The target was a thioesterase from Alphaproteobacteria.

Target sequence: MGKKKYKITKDLIDPNNHVGEDKYYNIGLKALWQMNKDSGMDKIFLEENIAPVTFNSEIKFFKEIFKNEYIEVSIDIYSVPNDLKKWERIIKIYNHKNELSAQINSKGAFFNLETRKIQKPSKKIIDMFKETDYANY

Starting binder sequence: SDEAVREFLAALAAILEMPPEERSKGLVALRRNLKKQKDKYSEEQYYEMLYYLFQAMMANFPPSFSGDDFDADDN

Here is the predicted structure of the unmutated complex.
């Protein structure tokens, strides 16, 4: 599974000295963005004018995360249900004790910005997903 | 080249000043022209220009998705 280690910086901390509720989602999306960039998927999305669009997310909070703590973020992306144009994504955020601190479940689709329609991703996108650690196609 | 980038950004700005109903056609045409003129840009400039277009198209697209709309299109 695609896991990345992060350090919690001061800008993520609320007045109660722990990661703010809104910042968990931001942390998860930053990890996803970095994995897409590292794999080259971001350039493929730009070349094909395809946007992965989220239409709902659910966040569950389990444990607090504190300033200067190291965390890990895992990402799993699935095709639903063999309908390649729709996807589900599970982002898990773990504290330094490897305890689940938050989980973000999202559903979405691939959107073509020119036609303004949801569509199946190209073979190039599918092949790239098969080569990544965070996609389950 | 820096000149190609300036011309692209000027064209983008002009399109964004158009009425909303005309912007989509302009953005699509500008993107097509950018891809045809890829050789006038460094790789970094090319993807940066693509990113600006991507952002403009996302901003011009209404956030109208709902569960009903999405599920209805499965037919």
């Amino acid at each position: 599974m695609g896991k990345k280690k992060y350090k919690i910086t001061k800008d993520l901390i609320d007045p109660n000295n722990h990661v703010g509720e809104d910042k968990y989602y931001n942390i998860g999306l930053k990890a996803l963005w970095q994995m897409n960039k590292d794999s080259g998927m971001d350039k493929i999305f730009l070349e094909e004018n395809i946007a992965p669009v989220t239409f709902n997310s659910e966040i569950k909070f389990f444990k607090e995360i504190f300033k200067n703590e190291y965390i890990e973020v895992s990402i799993d992306i699935y095709s639903v249900p063999n309908d390649l144009k729709k996807w589900e994504r599970i982002i898990k955020i773990y504290n330094h004790k490897n305890e689940l601190s938050a989980q973000i479940n999202s559903k979405g689709a691939f959107f073509n910005l020119e036609t303004r329609k949801i569509q199946k991703p190209s073979k190039k996108i599918i092949d790239m997903f098969k080569e990544t650690d965070y996609a389950n196609y | 080249s820096d000149e190609a980038v300036r011309e692209f950004l000027a064209a983008l700005a002009a399109i964004l000043e158009m009425p909303p109903e005309e912007r989509s056609k302009g953005l699509v045409a500008l993107r097509r022209n950018l891809k045809k003129q890829k050789d006038k840009y460094s790789e970094e400039q090319y993807y940066e220009m693509l990113y600006y277009l991507f952002q403009a198209m996302m901003a011009n697209f209404p956030p109208s998705f709902s569960g009903d709309d999405f599920d209805a299109d499965d037919n």

All structures and binding outcomes described here were computed, and none came from an assay.

The first step gave the binder isoleucine in place of Glu43, asparagine in place of Tyr46, methionine in place of Tyr51 and glutamate in place of Phe61. These residues had, respectively, formed a salt bridge with target Lys43, hydrogen-bonded to Glu47, rested against Leu46 and grazed Arg116. With these changes, the binder was predicted to bind far more loosely. No reliable pose emerged, so no single change could be blamed, and the starting design remained the parent sequence.

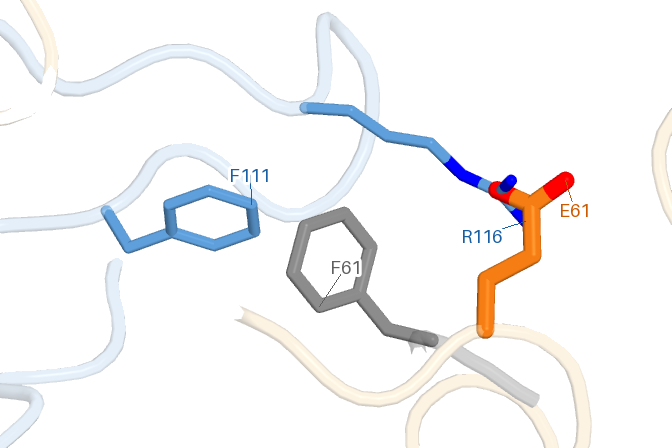
Glutamate in place of Phe61, overlaid on the earlier pose near target Phe111 and Arg116, with the old side chain gray, the new one orange and target residues blue. These views use one predicted model apiece and draw its polar contacts as dashes; the text follows the consensus of the predictions, so the two can differ.

Step 2 introduced alanine in place of Tyr47, leucine in place of both Phe61 and Phe65, and proline in place of Asp71. Tyr47 had lain against target Lys43, and Phe65 against Val53, Phe55, Phe111 and Ile118; Phe61 and Asp71 had skimmed Arg116 and Lys86. The computed result was a large loss. The pose shifted, and although Leu61 met target Leu113 and Arg116, Leu65 kept only Phe111, while Ala47 and Pro71 held nothing. The smaller side chains probably left hydrophobic surface uncovered.

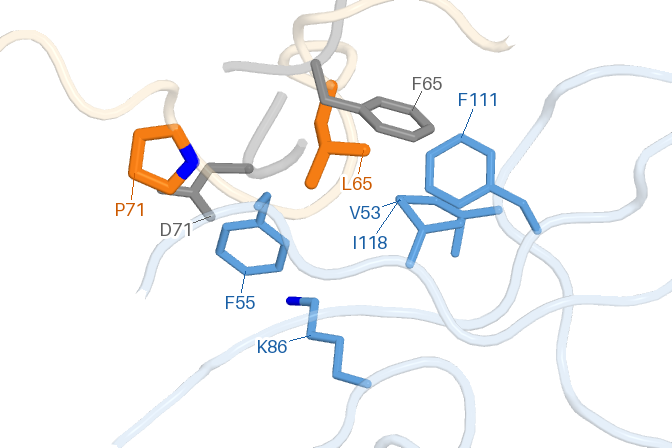
Leucine in place of Phe65 and proline in place of Asp71, with target Val53, Phe55, Lys86, Phe111 and Ile118.

Step 3 placed tyrosine at Val28, phenylalanine at Leu50, glutamine at Met58 and asparagine at Phe70. The first three had touched target Glu114, Leu46 and Leu113, respectively, and Phe70 had covered Phe55, Lys86, Ala109 and Ile118. Together the changes greatly weakened predicted binding. No dependable pose was found; crowding and lost nonpolar contact were both possible causes.

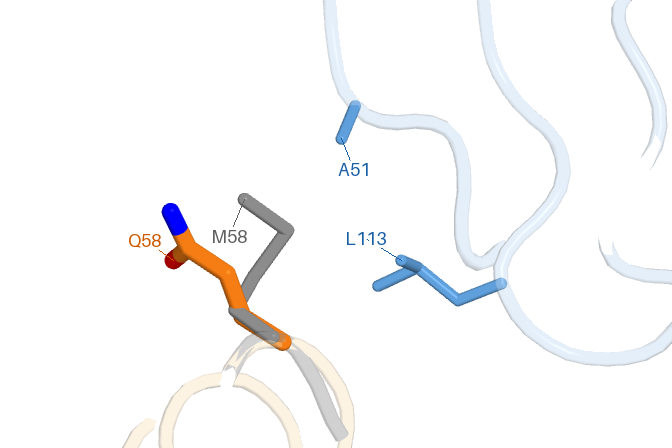
Glutamine in place of Met58, overlaid on the earlier pose beside target Ala51 and Leu113.

Step 4 tested lysine in place of Ser24, a second-helix residue with no consistent target contact. The modelled association was stronger than in the parent sequence. Lys24 hydrogen-bonded to the backbone of target Glu114 and lay along Arg116. Its reach apparently outweighed the nearby like charge and the loss of the salt bridge from binder Asp74 to target Lys85. This variant became the parent sequence.

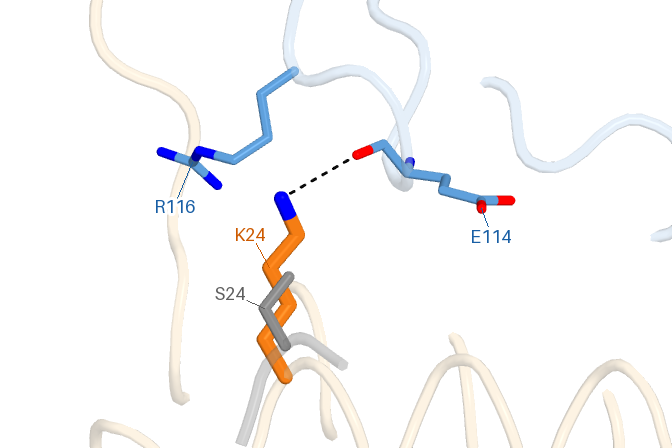
Lysine in place of Ser24, with target Glu114 and Arg116.

Step 5 put asparagine in place of Asp74, a tail residue that now had no stable partner. The variant was predicted to bind about as before. Asn74 also found no partner, suggesting that this charge mattered little, and the change was not kept.

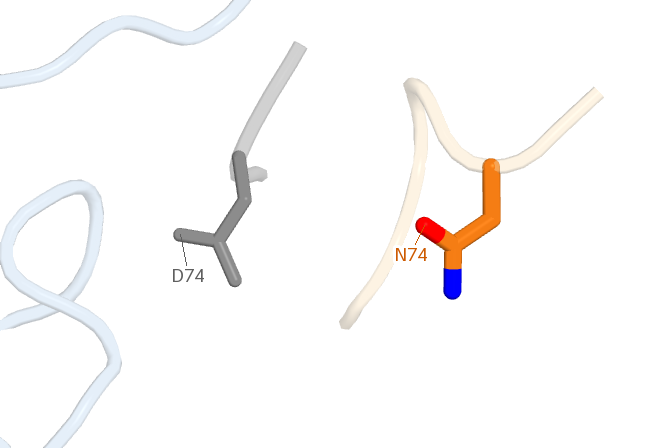
Asparagine in place of Asp74, with the old binder overlaid on the new pose and no target residue close enough to draw.

Step 6 altered the third helix, with phenylalanine in place of Tyr47, valine in place of Leu53, glutamine in place of Met57 and lysine in place of Met58. Tyr47 had touched target Lys43, Leu53 nothing consistently, Met57 Leu113, and Met58 the fringes of Ala51 and Leu113. The prediction was a gain. Phe47 lay against target Lys43 and Glu47, Gln57 hydrogen-bonded to Asn49, and both Gln57 and Lys58 contacted Leu113; Val53 remained unengaged. Binder Lys38 replaced Lys35 in the salt bridge to target Glu47, while Lys24 lost its contacts. Long polar side chains plausibly suited this site by combining nonpolar stems with polar tips, but no change could be credited alone. All four entered the parent sequence.

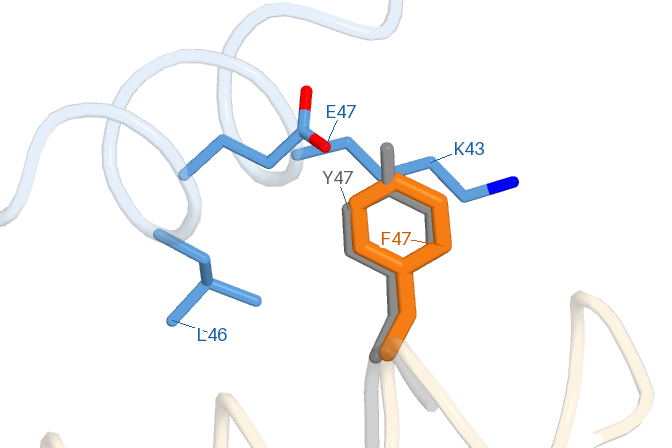
Phenylalanine in place of Tyr47, with target Lys43, Leu46 and Glu47.

Step 7 placed glutamate at Lys35, isoleucine at Leu50, tyrosine at Lys58 and leucine at Phe70. Lys35 had bonded to the backbone of target Glu47, Leu50 had touched Leu46 and Glu47, and Lys58 Leu113. Phe70 had rested on Phe55 and made a backbone hydrogen bond with Lys86. The set sharply reduced predicted binding and yielded no trustworthy pose. Repulsion between the new glutamate and target Glu47 was one possible contributor.

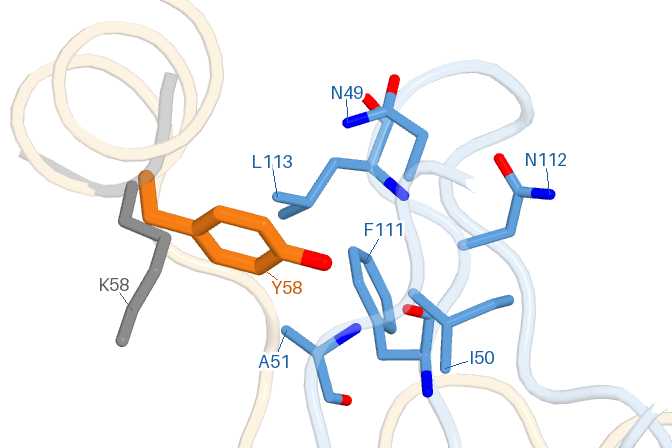
Tyrosine in place of Lys58, overlaid on the earlier pose near target Asn49, Ala51, Phe111 and Leu113.

Step 8 tried leucine in place of Ala72, a loop residue that brushed target Lys85. Computed binding was weaker than in the parent sequence. Leu72 only grazed target Lys85 and Ile118, while the pose moved and binder Tyr46 left target Glu47. The added bulk seemed to disturb the fit for little return.

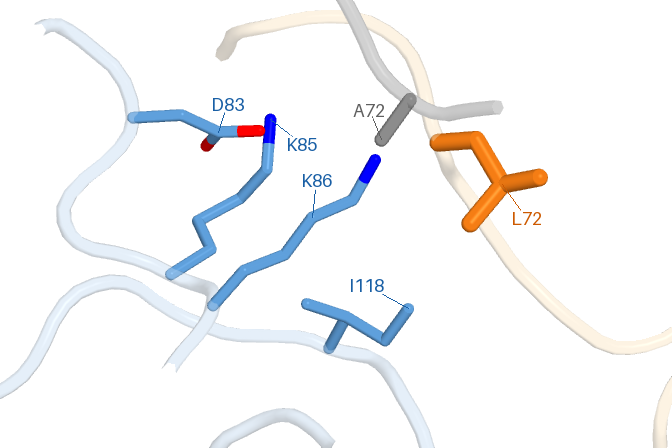
Leucine in place of Ala72, with target Asp83, Lys85, Lys86 and Ile118.

Step 9 introduced methionine in place of Arg31, which had hydrogen-bonded to the backbone of target Leu46 and Glu47 and leaned on Asn49. The binder was then expected to hold the target about as tightly as before. Met31 kept only the Asn49 contact, implying that the hydrogen bonds were dispensable. The parent sequence retained arginine.

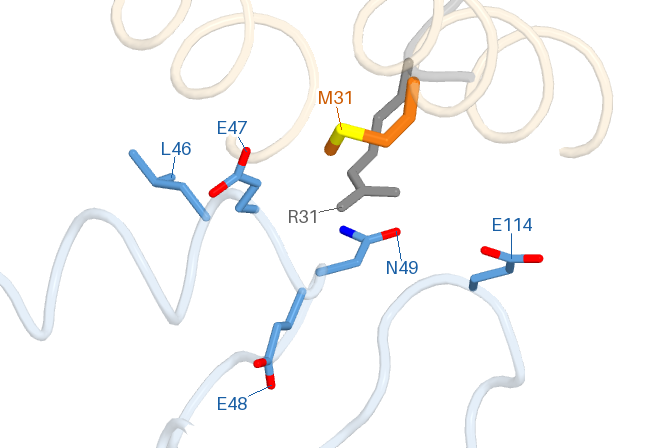
Methionine in place of Arg31, with target Leu46, Glu47, Glu48, Asn49 and Glu114.

Step 10 put glutamate in place of Arg32, the salt-bridge partner of target Glu114. The computed outcome was a loss. Glu32 sat near Glu114, probably turning attraction into repulsion, and binder Lys35 and Tyr46 lost their hydrogen bonds to target Glu47.

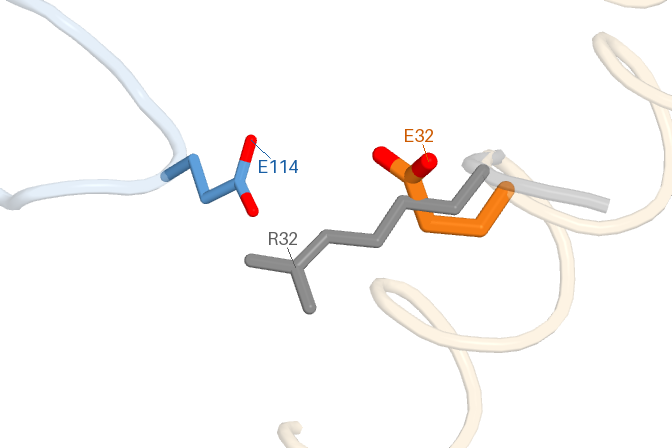
Glutamate in place of Arg32, with target Glu114.

Step 11 tested valine in place of Pro62, a loop residue with a backbone hydrogen bond to target Arg116. The change weakened predicted binding. Val62 only skimmed Arg116, and binder Tyr46 parted from target Glu47. Proline's ring may have held the loop in the shape needed for the backbone bond.

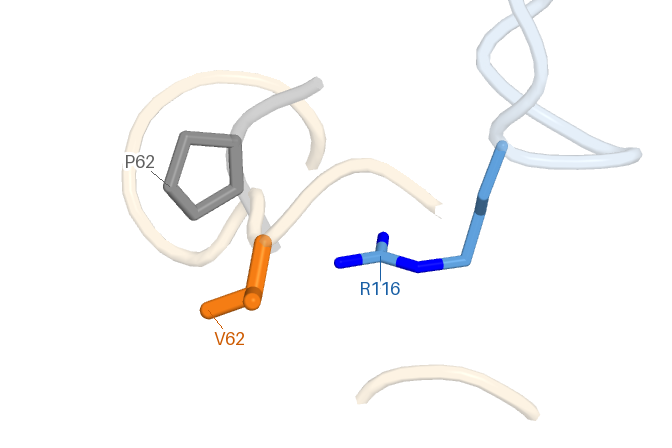
Valine in place of Pro62 near target Arg116, with the old binder overlaid on the new pose.

Step 12 introduced histidine in place of Phe47, which had lain against target Lys43 and Glu47. The modelled interaction was weaker than in the parent sequence. His47 kept only Lys43, and the salt bridge from binder Lys38 to target Glu47 disappeared. The smaller, more polar ring presumably covered the nonpolar stems of these charged residues less well.

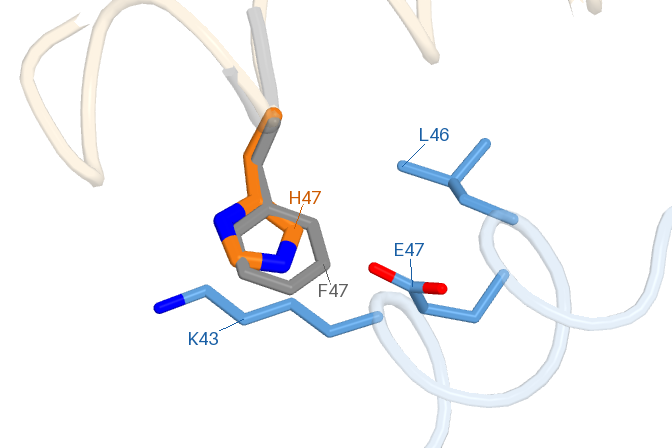
Histidine in place of Phe47, with target Lys43, Leu46 and Glu47.

Step 13 placed isoleucine at Val28, lysine at Arg31, tyrosine at Phe61 and leucine at Asp69. Val28 had touched target Glu114, Arg31 had engaged Leu46, Glu47 and Asn49, Phe61 had made a backbone bond with Arg116, and Asp69 had grazed Ile118. The resulting binder was predicted to bind much more loosely. Although three changes were conservative, no credible pose remained to show the cause.

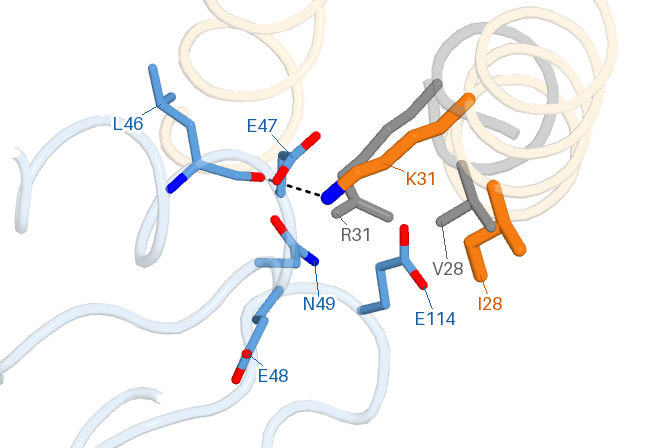
Lysine in place of Arg31 and isoleucine in place of Val28, with target Leu46, Glu47, Asn49 and Glu114.

Step 14 used tyrosine in place of both Arg32 and Lys35, leucine in place of Phe70 and glycine in place of Ala72. Arg32 had paired with target Glu114, Lys35 with the Glu47 backbone, and Phe70 with Phe55 and Lys86; Ala72 had brushed Lys85. The prediction was a large loss. The binder took a different pose, with both tyrosines on target Pro81, Tyr35 also on Val80, and Leu70 and Gly72 unengaged. Removing anchors at both ends of the interface probably released it from its site.

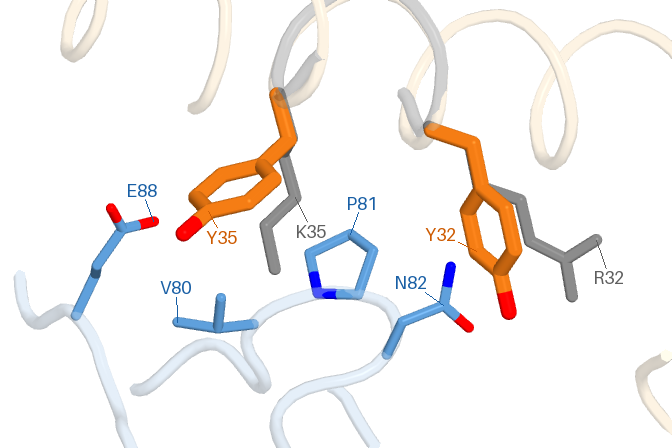
Tyrosine in place of Arg32 and Lys35 near target Val80, Pro81, Asn82 and Glu88, with the old binder overlaid on the new pose.

Step 15 put asparagine in place of Asp69, a fourth-helix residue in marginal contact with target Ile118. This lowered predicted affinity. Asn69 had no lasting partner, the pose shifted, and the bonds from binder Tyr46 to target Glu47 and from binder Phe61 to target Arg116 were lost. The aspartate's own slight contact did not explain the effect.

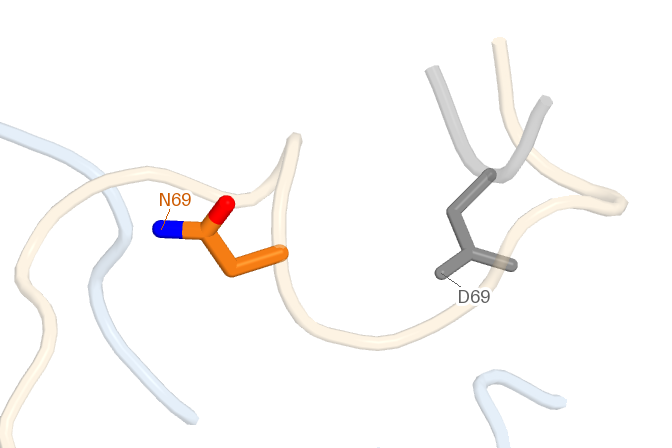
Asparagine in place of Asp69, with the old binder overlaid on the new pose and no target residue within drawing range.

Step 16 placed alanine at Gln57, glutamate at both Lys58 and Asp69, and methionine at Phe70. Gln57 had bonded to target Asn49 and shared Leu113 with Lys58, Asp69 had skimmed Ile118, and Phe70 had engaged Phe55 and Lys86. Computed binding was far weaker than in the parent sequence, and the pose was unresolved. Losing the glutamine's hydrogen bond and the aromatic ring may both have contributed.

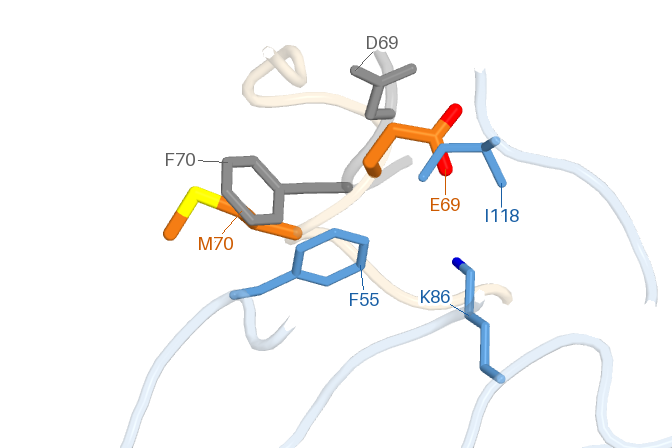
Methionine in place of Phe70 and glutamate in place of Asp69, with target Phe55, Lys86 and Ile118.

Step 17 tried arginine in place of the terminal Asn75, which had no regular target contact. The variant was predicted to bind more loosely. Arg75 was likewise unengaged, so the contacts offered no explanation.

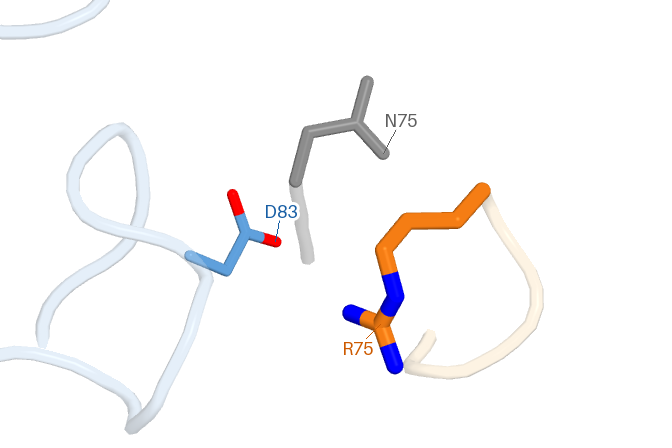
Arginine in place of Asn75 near target Asp83, with the old binder overlaid on the new pose.

Step 18 tested leucine in place of Phe65 on its own. This loop residue had covered target Val53, Phe55 and Ile118. The modelled result was a loss. As in step 2, the pose shifted and Leu65 touched only target Phe111. Leucine was apparently too small to span these hydrophobic strand residues.

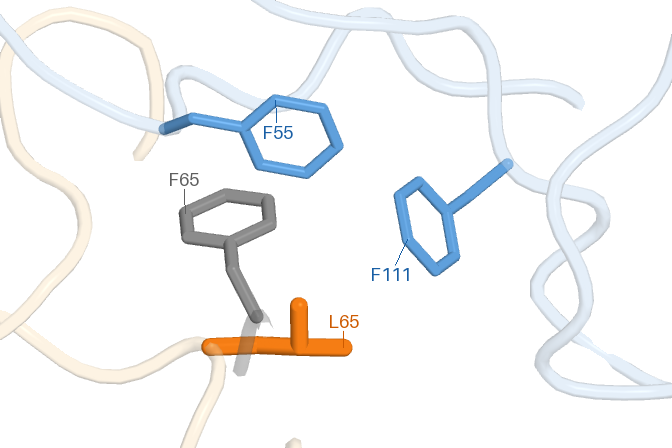
Leucine in place of Phe65 near target Phe55 and Phe111, with the old binder overlaid on the new pose.

Step 19 introduced lysine in place of Glu43, which now only grazed target Lys43. The change greatly weakened predicted binding. The new lysine found no partner, the pose moved, and binder Lys35, Lys38 and Tyr46 all lost their bonds to target Glu47. Repulsion from target Lys43 may have dislodged this side of the interface.

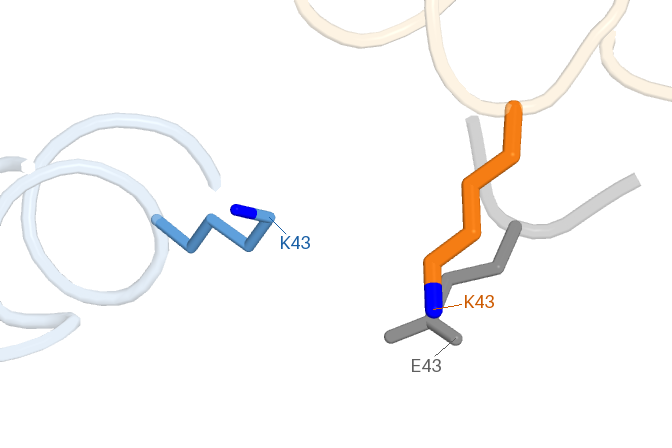
Lysine in place of binder Glu43, with target Lys43.

The best design was the parent sequence from step 6, which differed from the start by Lys24, Phe47, Val53, Gln57 and Lys58. It was predicted to bind more tightly than the starting design, with a confidently modelled interface.

Final binder sequence: SDEAVREFLAALAAILEMPPEERKKGLVALRRNLKKQKDKYSEEQYFEMLYYVFQAQKANFPPSFSGDDFDADDN

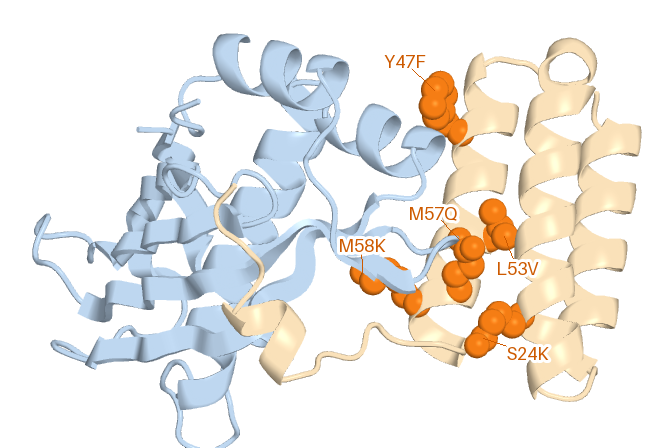
The final complex, with the target pale blue, the binder pale orange and side chains that differ from the start as orange spheres.

The predictions favored hydrophobic coverage of two target regions. Around target Leu46, Ala51 and Leu113, the binder's third helix supplied Leu50, Tyr51 and Phe54, none tested individually. On the strands bearing target Val53, Phe55, Phe111 and Ile118, it supplied Pro63, Phe65 and Phe70, with the clearest evidence for an aromatic ring at position 65. Proline was preferred at binder position 62, where the backbone met target Arg116.

At the polar margins, the predictions favored a positive side chain at binder position 32 facing target Glu114, and glutamate over lysine at position 43 facing target Lys43. Target Glu47 was held by binder Lys35, Lys38, Tyr46 and Phe47, and the Tyr46 hydrogen bond was missing from many variants with weaker predicted binding. Lysine at binder position 24 helped when introduced, though its contacts did not persist, and Gln57 and Lys58 were supported only as part of a group. Binder positions 31 and 74 tolerated methionine and asparagine, respectively. The predictions disfavored charge reversal at binder positions 32 and 43, smaller side chains at 47 and 65, and, for less clear reasons, asparagine at 69, leucine at 72 and arginine at 75.